The surface that this binder covered on its target, a polyketide cyclase from Streptomyces purpureus, consisted of a helical stretch, a bit of strand and several neighbouring loops. It was rich in glycine, proline, valine and leucine, with a few polar residues among them. The binder was a 71-residue minibinder with two helices joined by a loop.

Target sequence: MWEYERTEDVEVSRAVVWPWYSQVGLWARWDDEVHEVELDGPFAEGVAGRLTLKGQEPVPFRLTDVEEGVCFTTRTPVPGAELRFAHRLTDLPGGGTRITHQAAIEGLGAAGLVPVLAPSIEAGLPMALRSLARTVAHEGTAGSPDVKD

Starting binder sequence: LEEKAYEMKKEIFKMKKELMEEHQEYVDNNEELPEEFIEKMEDYREFYYEYVEVEEELEEERRRRRRRGRR

This is the structural model for those sequences.
Amino acid sequence: MWEYERTEDVEVSRAVVWPWYSQVGLWARWDDEVHEVELDGPFAEGVAGRLTLKGQEPVPFRLTDVEEGVCFTTRTPVPGAELRFAHRLTDLPGGGTRITHQAAIEGLGAAGLVPVLAPSIEAGLPMALRSLARTVAHEGTAGSPDVKD
Amino acid sequence: LEEKAYEMKKEIFKMKKELMEEHQEYVDNNEELPEEFIEKMEDYREFYYEYVEVEEELEEERRRRRRRGRR
């Protein structure tokens, strides 16, 4: 198993952050590598989708560990393993949120895939996370009529 | 600089695809990874980080152009 994790703290509540996950059309606005996201149903456990990064072919994913306002994971099959991106929101004292993103590769083929998959994750995950943090902080101060606590 | 970044991204996609396919063959055959394949993976890793540096320089240049071209 290979894991890579980063966190960012923001001054807005989980309710302000969560729509930026659950509305998959918004992923491209905070993750510069994302071109398009398709989801075959509601943002819920077991639902399948496809993620298209800029200049690349669509890749399938399945949503797991979905808990409204708290967490979700995407799982993508890869040769001999599974690539996972876990997302978690944790309350901070004073009303803020800790945003945690973790990539993982697990399975018999994981060790052989790390040199191929890790460079883009190690470069991109922190940048996308920081972009999400800046995005929600700005939107939180501007106020969204559709965001509820 | 934009053309360089574009060509590097294309090469990264090609290299990644070829490495993933070759890795699948070793997995399918329950074989250890040969040293020459490990070397290819390290070459890919180094090339990827060179690409990251090019993209960072390109983004800074685009930011400067936006400031100069601001309405």

A script chose the replacements, and each candidate was compared with the baseline, meaning the best design up to that point. All structures and binding outcomes here were predicted by computer, and none was measured.

The first candidate carried Met41→Ala in the binder's second helix. The starting design could not be placed reliably on the target, so the methionine had no contacts to describe. The replacement was predicted to strengthen binding greatly, and it became the baseline. The binder now adopted a defined position, with its Ala41 against target Pro115. A methyl group probably let the helix approach the proline ring where a long side chain had been in the way.

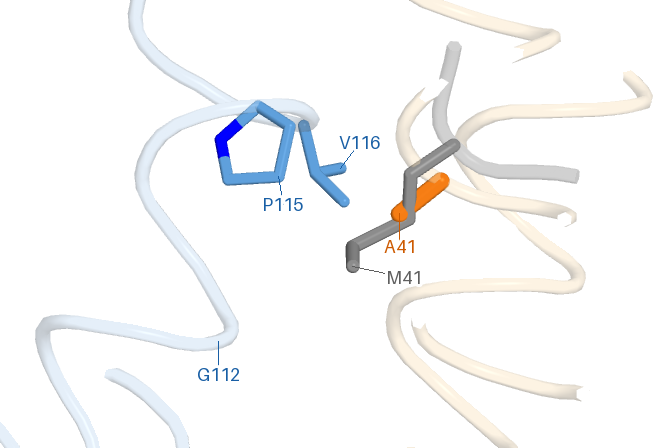
Met41→Ala near target Gly112, Pro115 and Val116, with the old side chain in gray, the new one in orange and target residues in blue. Only one of the repeated predictions is pictured each time, with dashes for its possible hydrogen bonds; a bond that most other predictions lack is treated as absent in the text.

Leu33→Phe altered the binder's loop, where the leucine only grazed target Gly112. This was expected to hurt badly, and leucine stayed. The phenylalanine lay against target Gly109, Ala111 and Gly112, and binder Tyr44 reached target Pro119. However, binder Phe13 left target Gln56, and binder His23 lost its hydrogen bond to the backbone of target Gly109. The larger ring may have shifted the binder, gaining local contact at the expense of the wider fit.

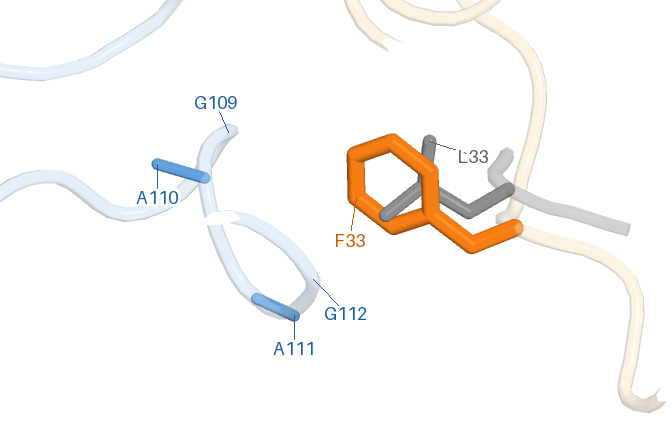
Leu33→Phe beside target Gly109, Ala110, Ala111 and Gly112.

In the second helix, Phe37→Tyr added a hydroxyl to a ring that just brushed target Gly112. The change was predicted to be advantageous and was carried forward. The tyrosine rested on that glycine and hydrogen-bonded to its backbone, although binder Arg45 lost a salt bridge with target Glu122. Glycine has no side chain to shield its backbone, and the new bond to this accessible partner plausibly explained the gain.

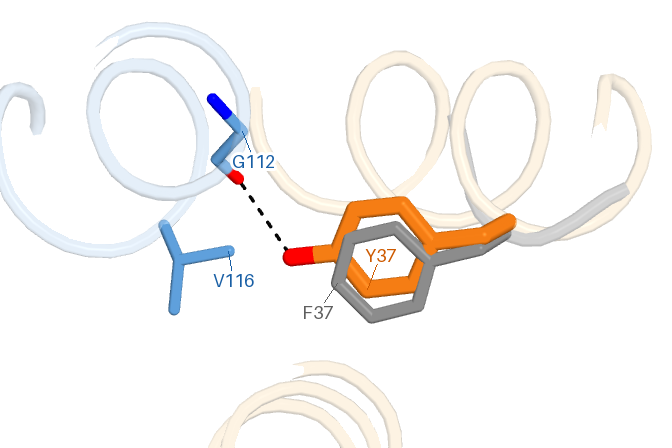
Phe37→Tyr with target Gly112 and Val116.

Tyr49→Lys removed a second-helix ring that lay on target Pro119 and hydrogen-bonded to target Glu122. It was predicted to be tolerated, with no real gain, so the baseline stood. The lysine found no lasting partner on the target, despite the nearby glutamate. The tyrosine's interactions therefore seemed to contribute little.

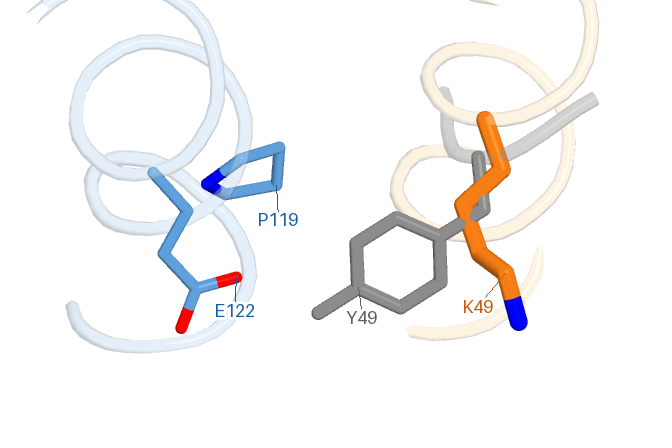
Tyr49→Lys near target Pro119 and Glu122.

Near the binder's C-terminus, Arg68→Gly replaced a residue that had no persistent contact with the target. Predicted binding was essentially unchanged, and the replacement was not kept. The glycine made no lasting contact either, while binder Phe13 picked up target Gly55. Glycine tends to destabilize helices, but that probably mattered little at a helix end away from the interface.

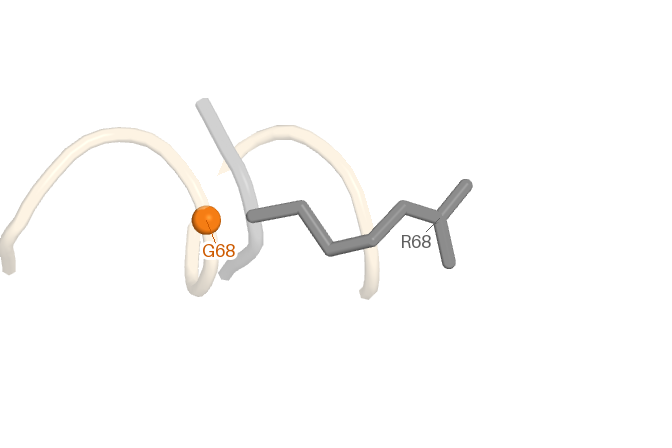
Arg68→Gly, with no target residue close enough to be drawn.

Glu42→Met changed a second-helix residue that skimmed target Pro115. The candidate was expected neither to help nor to hurt, and glutamate remained. Methionine did settle against the proline, as suits a nonpolar side chain, but the added contact apparently offered little at this position.

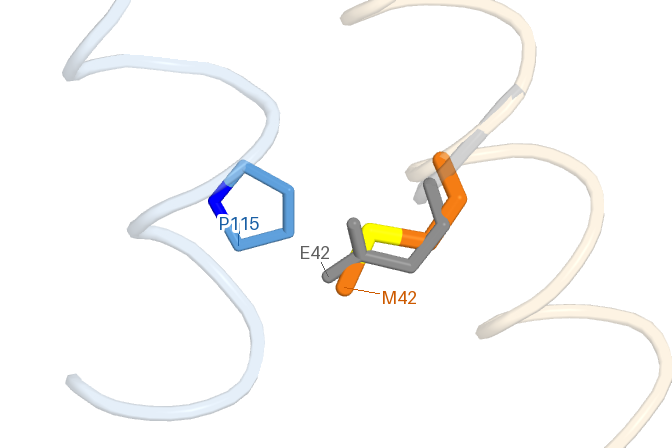
Glu42→Met next to target Pro115.

In the binder's first helix, Met20→Glu replaced a side chain nestled among target Pro79, Leu113, Val116 and Leu117. It was predicted to weaken binding and was set aside. The glutamate kept only glancing contact with target Val116 and Leu117. This hydrophobic patch offered no positive partner for a carboxylate, so the likely causes were lost packing and the cost of drawing a charge out of water.

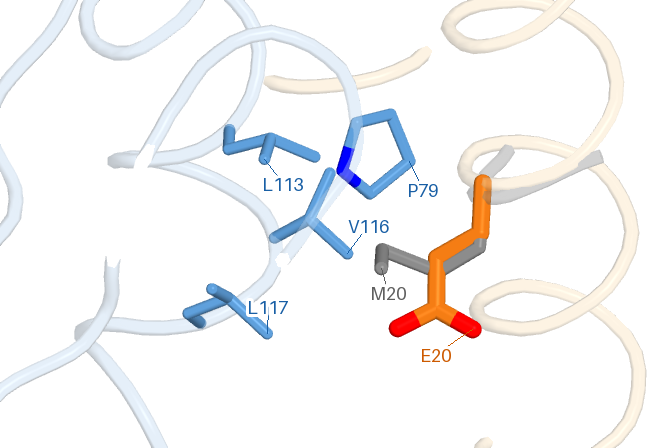
Met20→Glu with target Pro79, Leu113, Val116 and Leu117.

Tyr48→Ala shortened a second-helix residue that covered target Pro119 and Ser120. This was predicted to be damaging, and tyrosine was retained. Alanine still touched the proline but no longer the serine, and binder Arg45 also came off that proline. New contacts from binder Lys16 to target Val116 and from binder Val52 to target Ala123 did not compensate. A methyl group presumably could not stand in for the broad face of the ring.

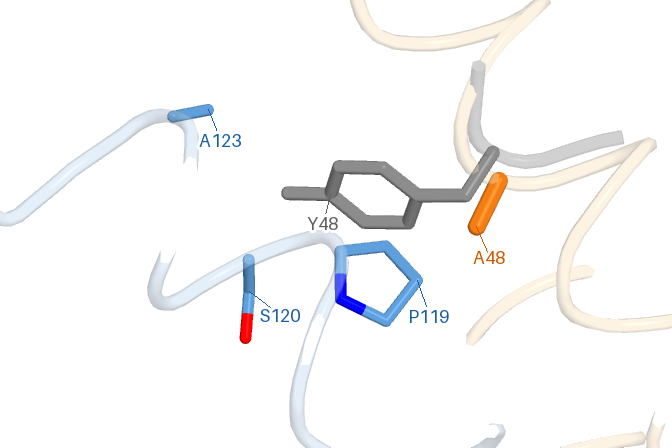
Tyr48→Ala beside target Pro119, Ser120 and Ala123.

His23→Met concerned a first-helix histidine that touched target Pro79, Gly109, Gly112 and Leu113 and hydrogen-bonded to the backbone of target Gly109. The replacement was expected to help, and it joined the baseline. Methionine touched the same residues without the hydrogen bond, and binder Phe13 gained contact with target Gly55. A flexible, nonpolar chain may have suited this largely nonpolar recess better. A hydrogen bond does not always repay the cost of burying a polar group.

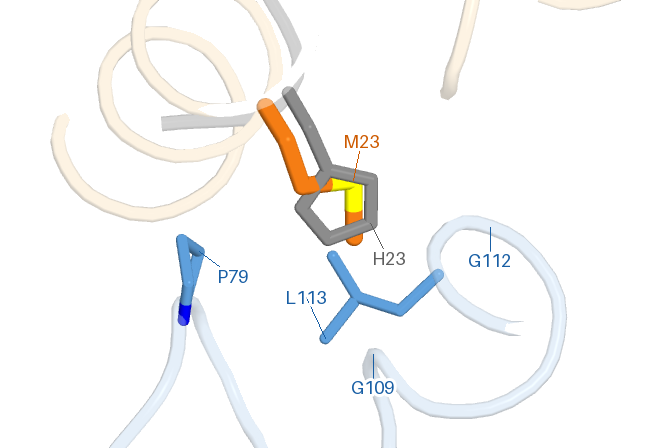
His23→Met among target Pro79, Gly109, Gly112 and Leu113.

One position along, Gln24→Asn trimmed a methylene from a side chain that leaned on target Pro79. The change was predicted to be tolerated but was not adopted. Asparagine still reached the proline, while binder Met20 lost touch with target Val78. Either amide seemed adequate here, and the lost contact carried no evident penalty.

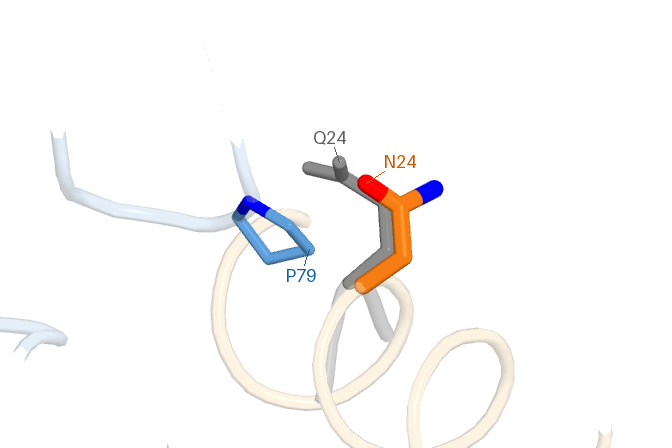
Gln24→Asn next to target Pro79.

Arg45→Pro fell within the second helix, where the arginine lay across target Pro115 and Pro119. It was predicted to be severely damaging, and the baseline was kept. The candidate could no longer be positioned on the target with any certainty. Proline lacks the backbone amide hydrogen that helical hydrogen bonding needs, so it probably distorted the segment carrying binder Ala41 and Tyr48.

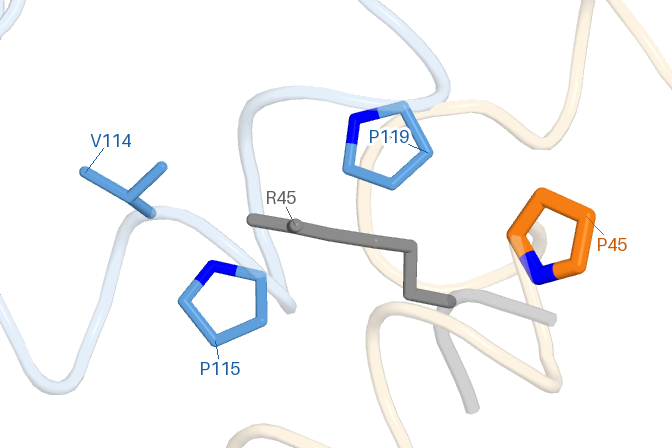
Arg45→Pro, laid onto the earlier design's pose, with target Val114, Pro115 and Pro119.

Tyr49→Gln revisited a binder tyrosine that, in this baseline, rested on target Pro119. Binding was expected to stay about the same, and the tyrosine was left in place. Like lysine before it, glutamine formed no stable contact with the target. Two different residues had now given up the ring's contact without clear cost, which suggested a peripheral role for this position.

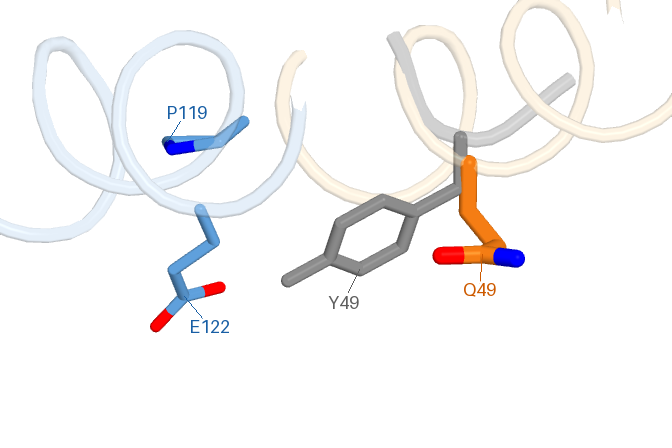
Tyr49→Gln near target Pro119 and Glu122.

Arg45→Leu put a branched hydrophobic residue in place of the binder arginine spanning target Pro115 and Pro119. The candidate was predicted to weaken binding sharply and was discarded. Leucine touched target Pro119 but not Pro115. Binder Tyr49 also left target Pro119, while binder Lys16 gained target Val116. Since leucine is comfortable in helices, the trouble more likely came from its shape, which may have changed how the helix sat against the two prolines.

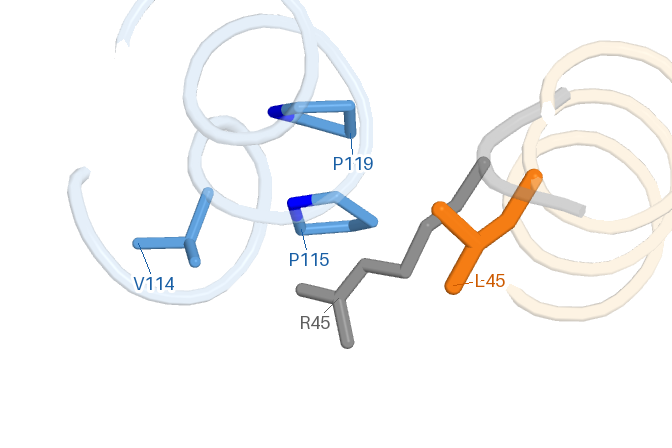
Arg45→Leu with target Val114, Pro115 and Pro119.

With Tyr48→Ile, the binder ring over target Pro119 and Ser120 gave way to an aliphatic side chain. This was expected to hurt greatly, so tyrosine stayed. No dependable bound arrangement emerged, leaving no new contacts to inspect. Isoleucine branches close to the backbone and has no flat face, and the result suggested that hydrophobicity alone was not enough here.

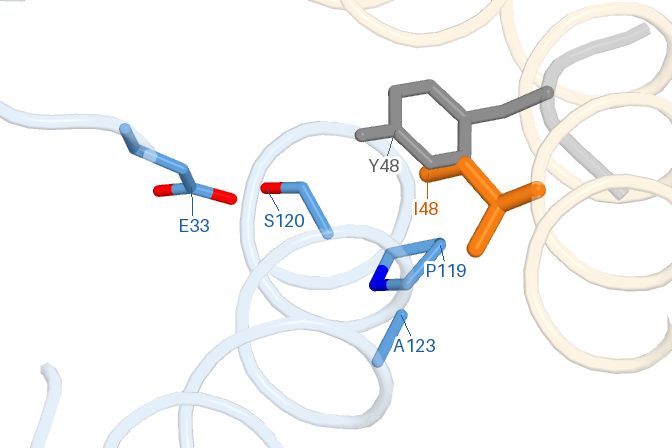
Tyr48→Ile near target Glu33, Pro119, Ser120 and Ala123.

Ala41→Leu enlarged the binder residue that sat against target Pro115. It was predicted to be highly damaging, and alanine was kept. Leucine still met that proline, but binder Arg45 and Tyr49 both lost target Pro119. Meanwhile binder Lys16 touched target Val116, and binder Tyr44 hydrogen-bonded to that valine's backbone. The extra bulk probably wedged the helix into a different position, in keeping with the poor showing of the original methionine.

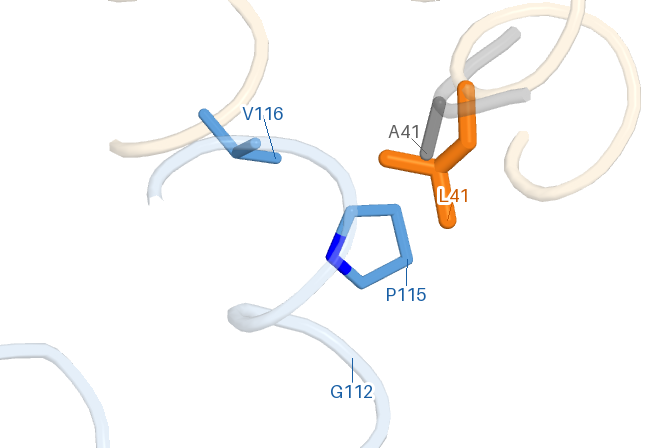
Ala41→Leu beside target Gly112, Pro115 and Val116.

Tyr48→Arg brought a long, charged side chain to the site where the binder's tyrosine contacted target Pro119 and Ser120. The replacement was predicted to weaken binding by a wide margin and was dropped. Arginine touched both residues, and binder Phe13 lost target Gly55, so the contacts alone hardly explained so large an effect. Taken with alanine and isoleucine, it suggested a need for an aromatic ring, which can stack favourably against proline.

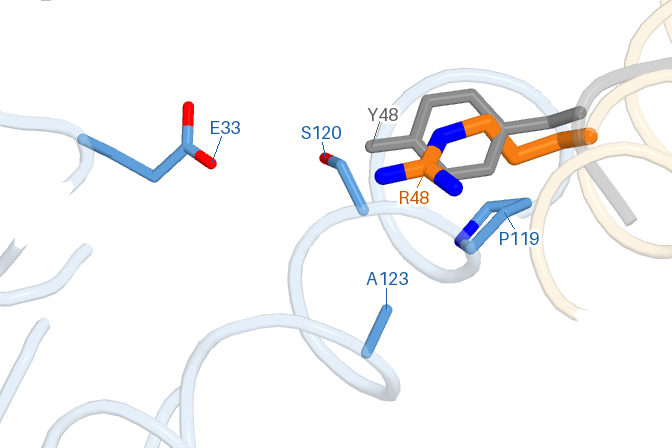
Tyr48→Arg with target Glu33, Pro119, Ser120 and Ala123.

Arg45→Ser exchanged the binder arginine on target Pro115 and Pro119 for a small polar residue. It was predicted to be tolerated, and with no clear gain the baseline was unchanged. Serine kept contact with target Pro115 alone, so neither length nor positive charge appeared essential. Arginine and serine both touched that proline whereas leucine did not, which might account for the difference, though these candidates did not prove it.

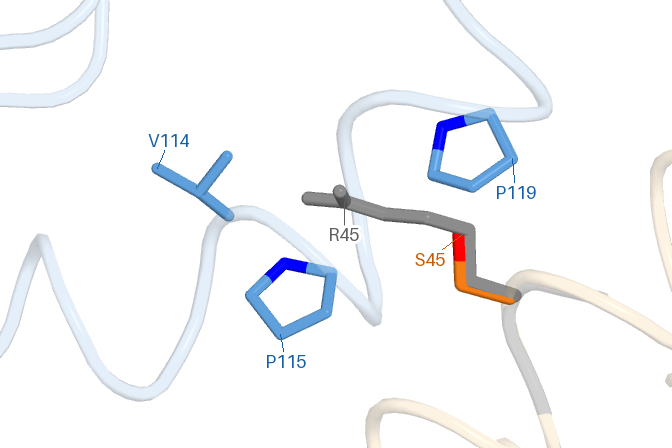
Arg45→Ser near target Val114, Pro115 and Pro119.

Val27→Asn altered a first-helix residue lying against target Pro79 and Gly80. The candidate was expected to bind about as well as the baseline, and valine stayed. Asparagine held on to the proline but not the glycine. This position was probably exposed enough to accept a polar group.

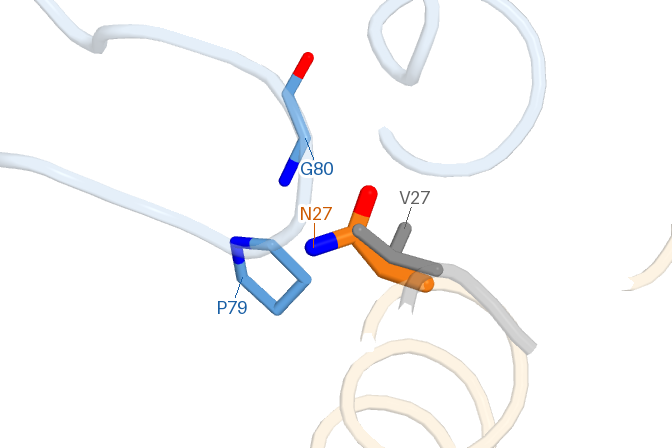
Val27→Asn beside target Pro79 and Gly80.

The best design overall combined His23→Met + Phe37→Tyr + Ala in place of the original methionine at position 41, the Met41→Ala replacement that opened the series. It was predicted to bind far more strongly than the starting design, and its interface was modelled with confidence.

Final binder sequence: LEEKAYEMKKEIFKMKKELMEEMQEYVDNNEELPEEYIEKAEDYREFYYEYVEVEEELEEERRRRRRRGRR

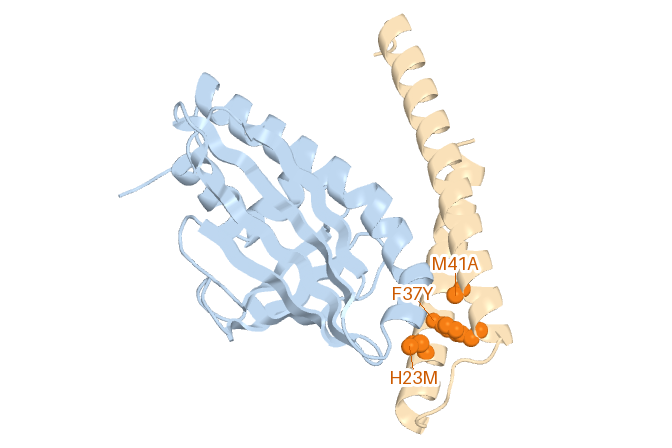
The whole final complex, with the target in pale blue, the binder in pale orange and the side chains that differ from the start as orange spheres.

Taken together, the predictions favoured a close, mostly nonpolar fit along the target's helical stretch. On the binder's second helix, they favoured a small residue at position 41 against target Pro115, a tyrosine at 48 over target Pro119 and Ser120, and a tyrosine at 37 able to hydrogen-bond to the backbone of target Gly112. On the first helix, they favoured flexible hydrophobic side chains, here methionines, at positions 20 and 23 in the patch around target Pro79 and Leu113. Binder Phe13, on target Gly55 and Gln56, and binder Leu19 and Tyr44, on target Val116, also belonged to the interface but were never replaced.

Binder positions 24, 27, 42, 49 and 68 accepted the replacements tried without predicted gain, and position 45 accepted arginine or serine. The changes to avoid in the binder, according to the predictions, were bulk at 41, a negative charge at 20, loss of the aromatic ring at 48, proline or leucine at 45, and phenylalanine at loop position 33.